Scientist: Which surface does this minibinder cover on its target, a HigB family toxin of a type II toxin-antitoxin system from an Acidobacteriota bacterium?

The target sequence is MIKVFRFEIIIVVMRIISEKTIRKFWLKNRDAEMAMREWMTAVRQTDWQSFADVRQTFNHADVYKNCTIFDVGGNKYRIIAKINYRKHTVFIRFVLTHDEYGFRHGKHWNFDCE

The starting binder is NENDTEADITAQLDRLKVRMARQGATTRQLLQNPRFRRLMDQFVEAAGGEGAQEKARRLQRRIVNQSPRLLMKFARERRAQ

Predicted starting complex, target first:
């Protein structure tokens, strides 16, 4: 007898656009590659409906003016993304070292994530 | 039909997620895993009533999204009790 499962699973995992931006960063920052690959792998296994869900995956993630900010490699790197939750898409805007982030964020610099 | 029944099923789901994540399993592999599917069906039955499906979907999303590191912390805390 074939059992009919009652629970229907509807999960759409996140896409990253574009991985190329992240790869270009680690070609210039070779120590970042492992952490960035791990970050991308984790993101691609998630189904984020809101920022609360993002914090379930990355509890140090933050939001600033429509940008979502991820700590990658402990405190070494930042990924700045725009997330369209409806489209399940993570748009990469910037990939920065900790120092680059501090410089850009600490003065009248505003990330434009649209 | 006890609150403990839902909690027991949730704990089993959490442990399954941790084990599969350590083995490198994808979300698709987790969701297709026969034990995961049975536990989700059992959760829906235990939760009962009109909201059970939505409650189960919220649980599933939490399990899918939750960091394996956080799940390991919960497992250690339960064992210490």
């Amino acid at each position: 007898m074939i059992k009919v499962f009652r629970f229907e699973i509807i999960i759409v995992v996140m896409r990253i656009i574009s991985e190329k931006t992240i790869r270009k960063f680690w070609l210039k920052n070779r120590d970042a590659e492992m952490a960035m690959r791990e970050w991308m792998t984790a993101v691609r296994q998630t189904d984020w409906q809101s920022f609360a869900d993002v914090r379930q995956t990355f509890n140090h993630a933050d939001v600033y003016k429509n940008c979502t900010i991820f700590d990658v490699g402990g405190n070494k790197y930042r990924i700045i993304a725009k997330i369209n939750y409806r489209k399940h898409t993570v748009f990469i805007r910037f990939v920065l070292t900790h120092d680059e982030y501090g410089f850009r964020h600490g003065k009248h610099w505003n990330f434009d994530c649209e | 039909n006890e609150n403990d029944t839902e909690a027991d099923i949730t704990a089993q789901l959490d442990r399954l997620k941790v084990r599969m994540a350590r083995q490198g399993a994808t979300t698709r592999q987790l969701l297709q895993n026969p034990r995961f599917r049975r536990l989700m069906d059992q959760f829906v039955e235990a939760a009962g009533g009109e909201g059970a499906q939505e409650k189960a979907r919220r649980l599933q999303r939490r399990i899918v999204n939750q960091s394996p590191r956080l799940l390991m912390k919960f497992a250690r805390e339960r064992r210490a009790q």

Colleague: It covers a largely hydrophobic target loop from Phe5 to Val13, and a more polar patch from Gln45 to Thr57. All structures and binding effects here are predicted from computer models rather than measured.

Scientist: Is the binder mutant p.Val64Glu predicted to be a poorer binder than the starting sequence?

Colleague: Yes, it is predicted to be poorer. Val64, in binder helix 4, rests against target Thr46. Glutamate gives up that contact and brings negative charge near target Asp47, and the binder shifts. Repulsion is a plausible cause.

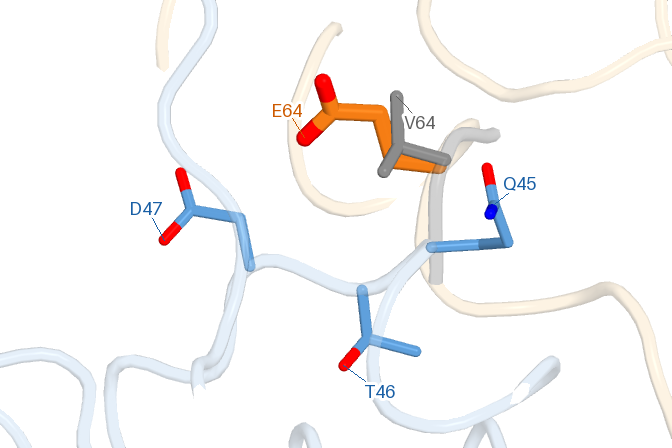
p.Val64Glu near target Gln45, Thr46 and Asp47, with the old side chain gray, the new one orange and target residues blue. The close-ups each come from a single predicted structure, whose polar contacts are dashed; the discussion ignores those that don't recur across predictions.

Scientist: Would you rate p.Asn65Thr as positive, negative or null for predicted affinity?

Colleague: Negative, the prediction says. Asn65, also in helix 4, hydrogen-bonds to the backbone of target Asp47. Threonine keeps the main-chain bond to target Thr57 but lies against target Asp53 in a shifted pose. The Asp47 bond disappears, perhaps because it needs the longer amide.

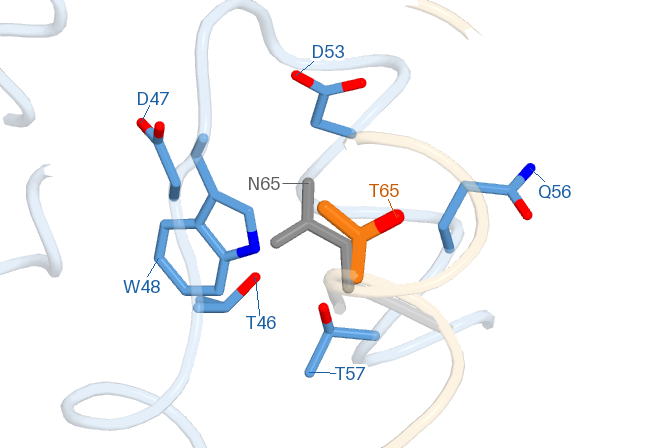
p.Asn65Thr with target Asp47, Asp53 and Thr57.

Scientist: Would p.Arg37Asp be expected to raise or lower binding?

Colleague: Lower it, most likely. Arg37, in helix 3, leans on target Phe5, whereas aspartate only grazes target Arg6 and the binder moves. The missing length, the reversed charge or both may be responsible.

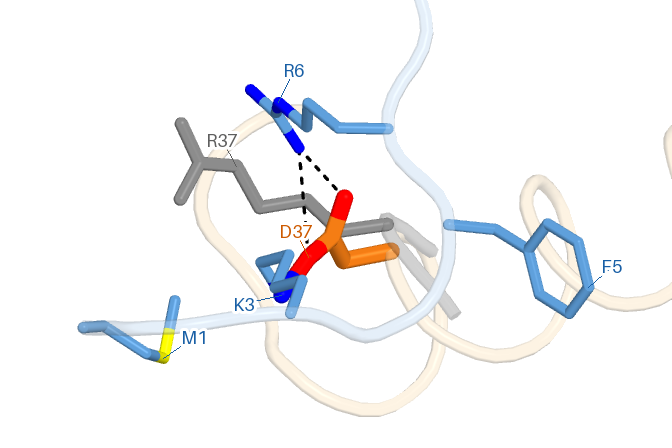
p.Arg37Asp with target Phe5 and Arg6.

Scientist: What happens to modelled binding with p.Arg61Gln?

Colleague: Predicted binding goes up, so this becomes the parent sequence. Arg61, in helix 4, contacts target Gln49, while glutamine just brushes that area. The binder resettles, bringing its Phe36 onto target Ile9 and its Arg57 into a hydrogen bond with the target Glu8 backbone. The benefit may come from that rearrangement more than from glutamine itself.

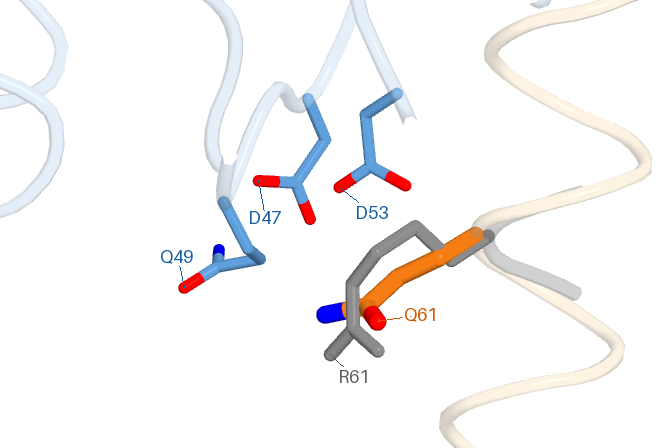
p.Arg61Gln with target Asp47, Gln49 and Asp53.

Scientist: Is p.Arg35Glu expected to be a poorer binder than this parent sequence?

Colleague: Yes, poorer in the model. Neither side chain at this helix 3 position keeps hold of the target, yet binder Arg69 loses target Gln56 and Asn59, and binder Met72 loses target Phe58. The effect seems indirect, and local contacts don't explain it.

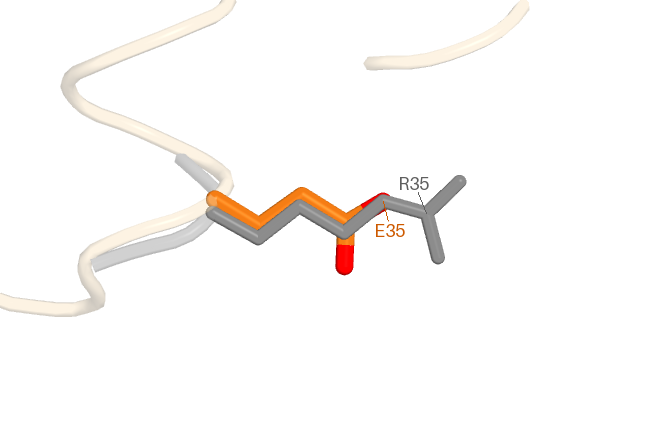
p.Arg35Glu, with no target residue close enough to draw.

Scientist: Is p.Glu2Met positive, negative or null for computed affinity?

Colleague: Null, most likely, so the parent sequence stays. Position 2 is in helix 1, and neither residue makes lasting contact with the target.

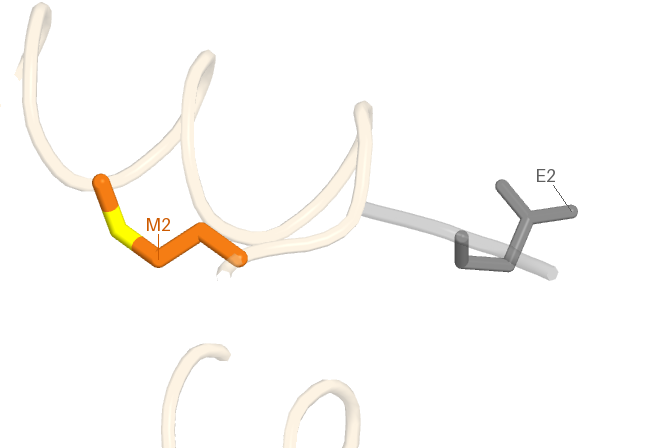
p.Glu2Met, with the old binder laid onto the new pose and no target residue close enough to draw.

Scientist: Is p.Arg57Glu predicted to raise or lower binding?

Colleague: It is expected to lower it sharply. Arg57, in helix 4, lies across target Phe7 and Ile10 and hydrogen-bonds to the target Glu8 backbone. Glutamate retains only Phe7, and the pose shifts. It is shorter and cannot donate a side-chain hydrogen bond, which probably makes it a poor match for this loop.

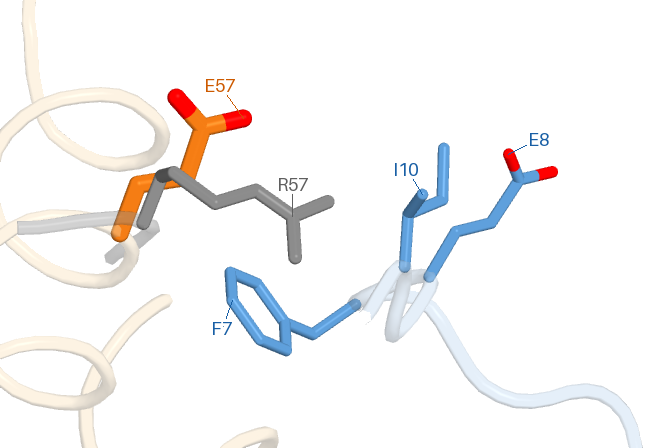
p.Arg57Glu with target Phe7, Glu8 and Ile10.

Scientist: How does predicted binding respond to p.Arg37Lys?

Colleague: It likely stays put, and arginine remains. In this parent sequence Arg37 touches target Ile9, as does lysine, though binder Thr27 loses a hydrogen bond to target Gln45. Together with the aspartate result, this suggests that a long, positive side chain suits position 37.

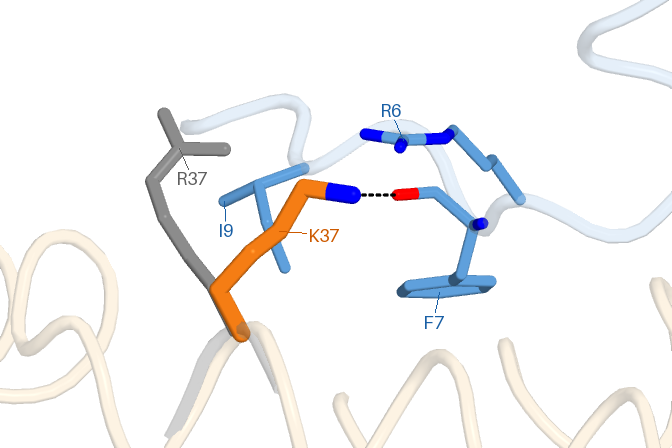
p.Arg37Lys with target Arg6, Phe7 and Ile9.

Scientist: Is p.Asp41Gln expected to make a poorer binder?

Colleague: Yes, a much poorer one by prediction. Asp41, in helix 3, hydrogen-bonds to the backbone of target Phe7. Glutamine bonds to the backbone at both Phe7 and Phe5, but binder Phe36 leaves target Ile9 and binder Asn65 loses its packing with target Asp47. The extra bond apparently fails to offset the disturbance elsewhere.

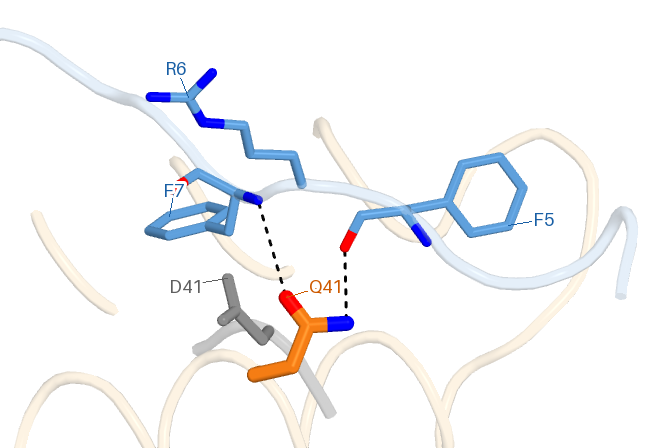
p.Asp41Gln with target Phe5, Arg6 and Phe7.

Scientist: How would you rate p.Val44Ile: positive, negative or null?

Colleague: Strongly negative for predicted affinity. Val44, in helix 3, nestles against target Phe5 and Phe7, while isoleucine touches only Phe7. Binder Gln53 and Arg57 also lose their hydrogen bonds to the target loop's backbone. Even one extra carbon may crowd this spot.

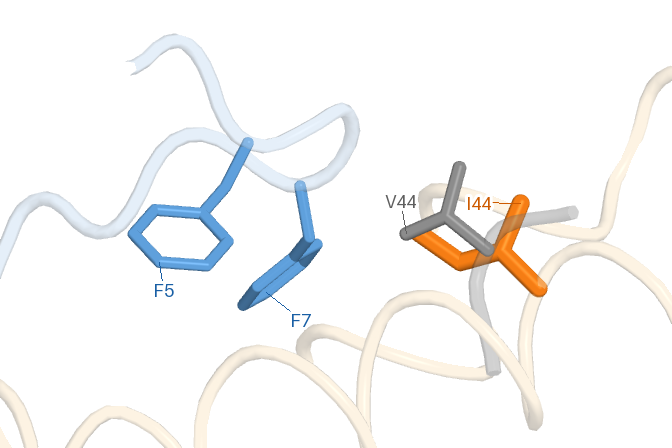
p.Val44Ile with target Phe5 and Phe7.

Scientist: Would p.Asp41Ser be expected to raise or lower binding?

Colleague: Lower it, according to the prediction. Serine trades the bond to the target Phe7 backbone for one at Phe5. Binder Phe36 again leaves target Ile9, and binder Arg57 lets go of target Phe7 and Glu8. Since both neutral replacements fare worse, aspartate's charge or exact reach probably matters.

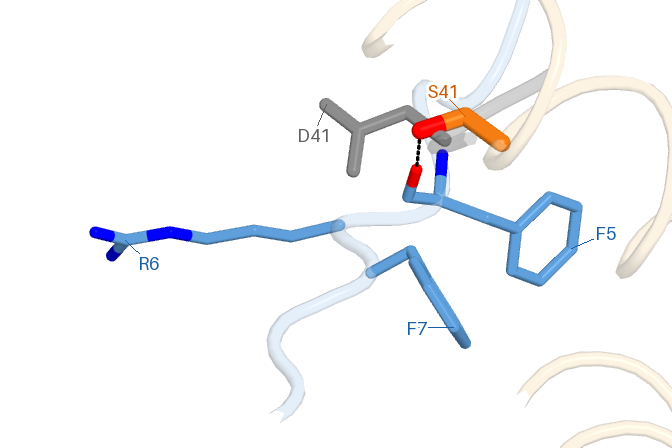
p.Asp41Ser with target Phe5, Arg6 and Phe7.

Scientist: What happens to computed binding with p.Phe36Lys?

Colleague: Predicted binding falls steeply. Phe36, in helix 3, sits against target Ile9. With lysine the model finds no reliable placement for the binder, so the new contacts are unknown. A charge may disrupt this hydrophobic contact or the binder's own fold.

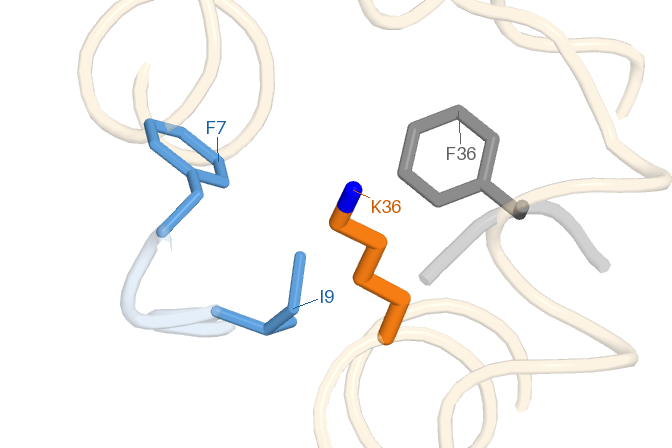
p.Phe36Lys laid onto the earlier design's pose, with target Phe7 and Ile9.

Scientist: Is p.Pro68Ala modelled as a poorer binder than the parent sequence?

Colleague: No, it is predicted to be better, and it carries forward. Pro68, in helix 4, touches target Ala42 and Thr57, and alanine keeps only Ala42. Binder Asn65 gains a hydrogen bond to target Gln56, although binder Arg57 loses its bond to target Glu8. Alanine supplies the backbone NH that proline lacks, which may let the helix settle more favorably.

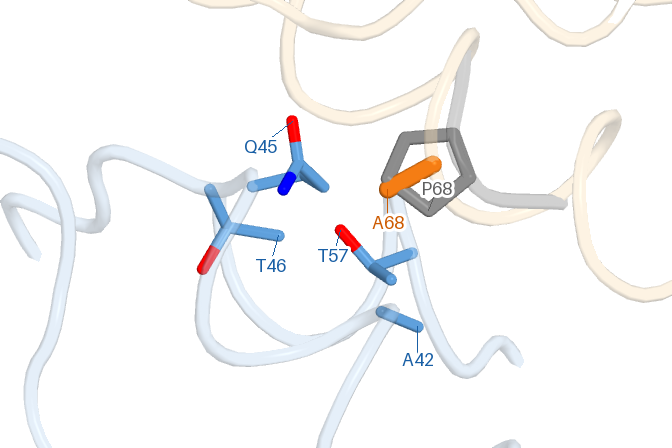
p.Pro68Ala with target Ala42 and Thr57.

Scientist: Is p.Leu71Lys positive, negative or null for expected affinity?

Colleague: Positive in the prediction, giving a new parent sequence. Both side chains at this helix 4 position only skim target Gln45. Elsewhere, binder Gln53 meets target Phe7 and binder Gln61 meets target Asp47, while binder Ala68 leaves target Ala42. Lysine may suit this polar edge, but its own contacts don't explain the gain.

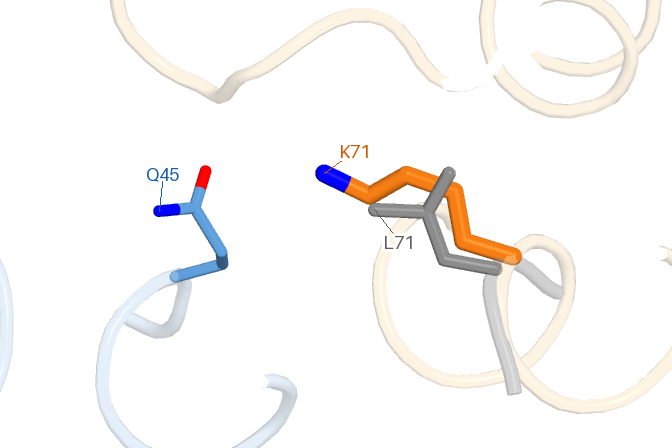
p.Leu71Lys with target Gln45.

Scientist: Would p.Lys71His be expected to raise or lower binding?

Colleague: Lower it, most likely. Histidine loses even the faint contact with target Gln45, and binder Thr27 slips off target Val13. Lysine beats both leucine and histidine, so its positive charge or flexible reach may be what helps.

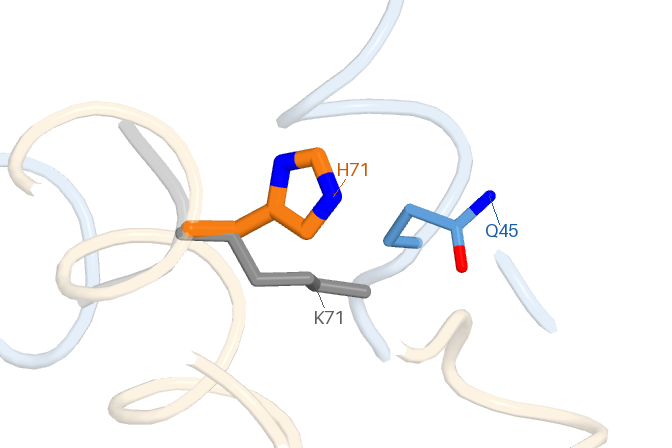
p.Lys71His with target Gln45.

Scientist: What is the reversal p.Gln61Arg predicted to do to binding?

Colleague: Modelled binding stays about level, so glutamine is kept. Arginine retains the contact with target Asp47 and adds target Gln49 and a salt bridge to target Asp53, while binder Asn65 loses target Trp48. Glutamine's earlier advantage seems to depend on the surrounding sequence.

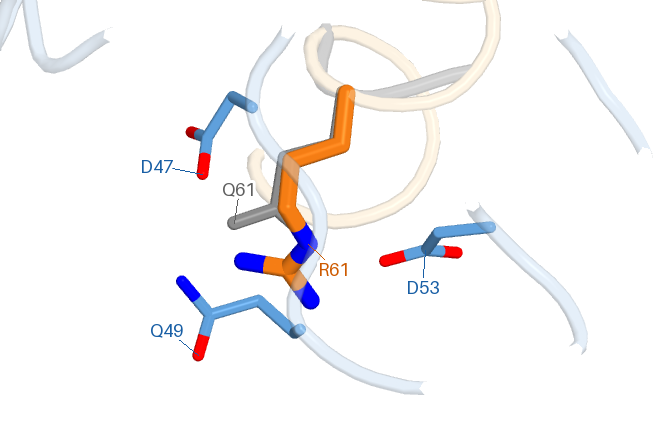
p.Gln61Arg with target Asp47, Gln49 and Asp53.

Scientist: Is p.Gln60Val expected to be a poorer binder?

Colleague: No, it is predicted to be equivalent, and it is not retained. Gln60, in helix 4, touches target Phe7 and hydrogen-bonds to the target Ile10 backbone. Valine meets target Ile11 instead. Binder Leu31 gains target Ile2 and Val4, while binder Asp41 and Gln53 lose their bonds to the loop. New hydrophobic contacts may balance those losses.

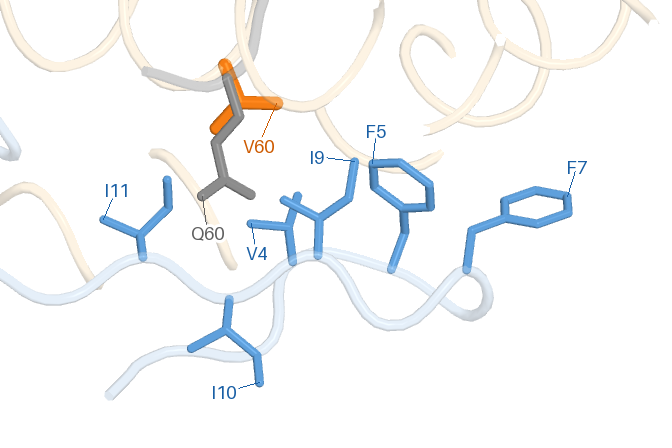
p.Gln60Val with target Phe7, Ile10 and Ile11.

Scientist: Which design comes out best overall?

Colleague: The one carrying p.Arg61Gln+p.Pro68Ala+p.Leu71Lys. It is predicted to bind far better than the start, with a confidently modelled interface.

Its sequence is NENDTEADITAQLDRLKVRMARQGATTRQLLQNPRFRRLMDQFVEAAGGEGAQEKARRLQQRIVNQSARLKMKFARERRAQ

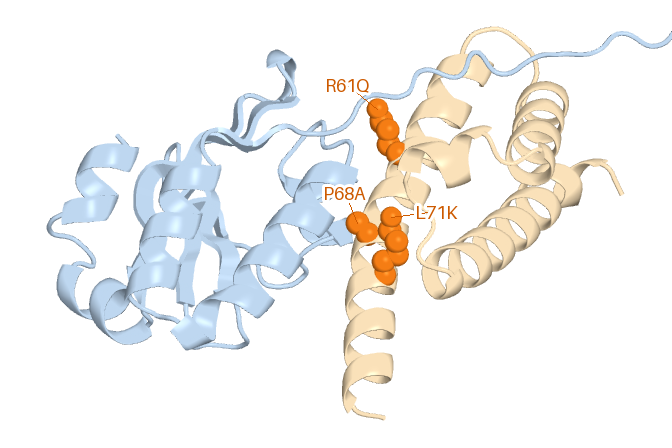
The final complex, with the target pale blue, the binder pale orange and side chains that differ from the start as orange spheres.

Scientist: So what does this target want from a binder?

Colleague: The predictions favor a close fit around target Phe7 and its loop: valine at binder position 44, phenylalanine at 36, a long positive side chain at 37, and Asp41 and Arg57 to hydrogen-bond with the loop's backbone. On the polar patch they favor binder Val64 against target Thr46, Asn65 bonding to target Asp47 and Gln56, alanine over proline at 68, and lysine at 71. Binder Thr27 also holds target Gln45, and binder Arg76 and Arg79 form salt bridges with target Glu38, though these positions are untested. Binder positions 2 and 60, and 61 in the final sequence, tolerate the alternatives tried. The predictions argue against acidic residues at binder positions 35, 37, 57 and 64, lysine at 36, extra bulk at 44, and replacing Asp41, even when the replacement adds a hydrogen bond.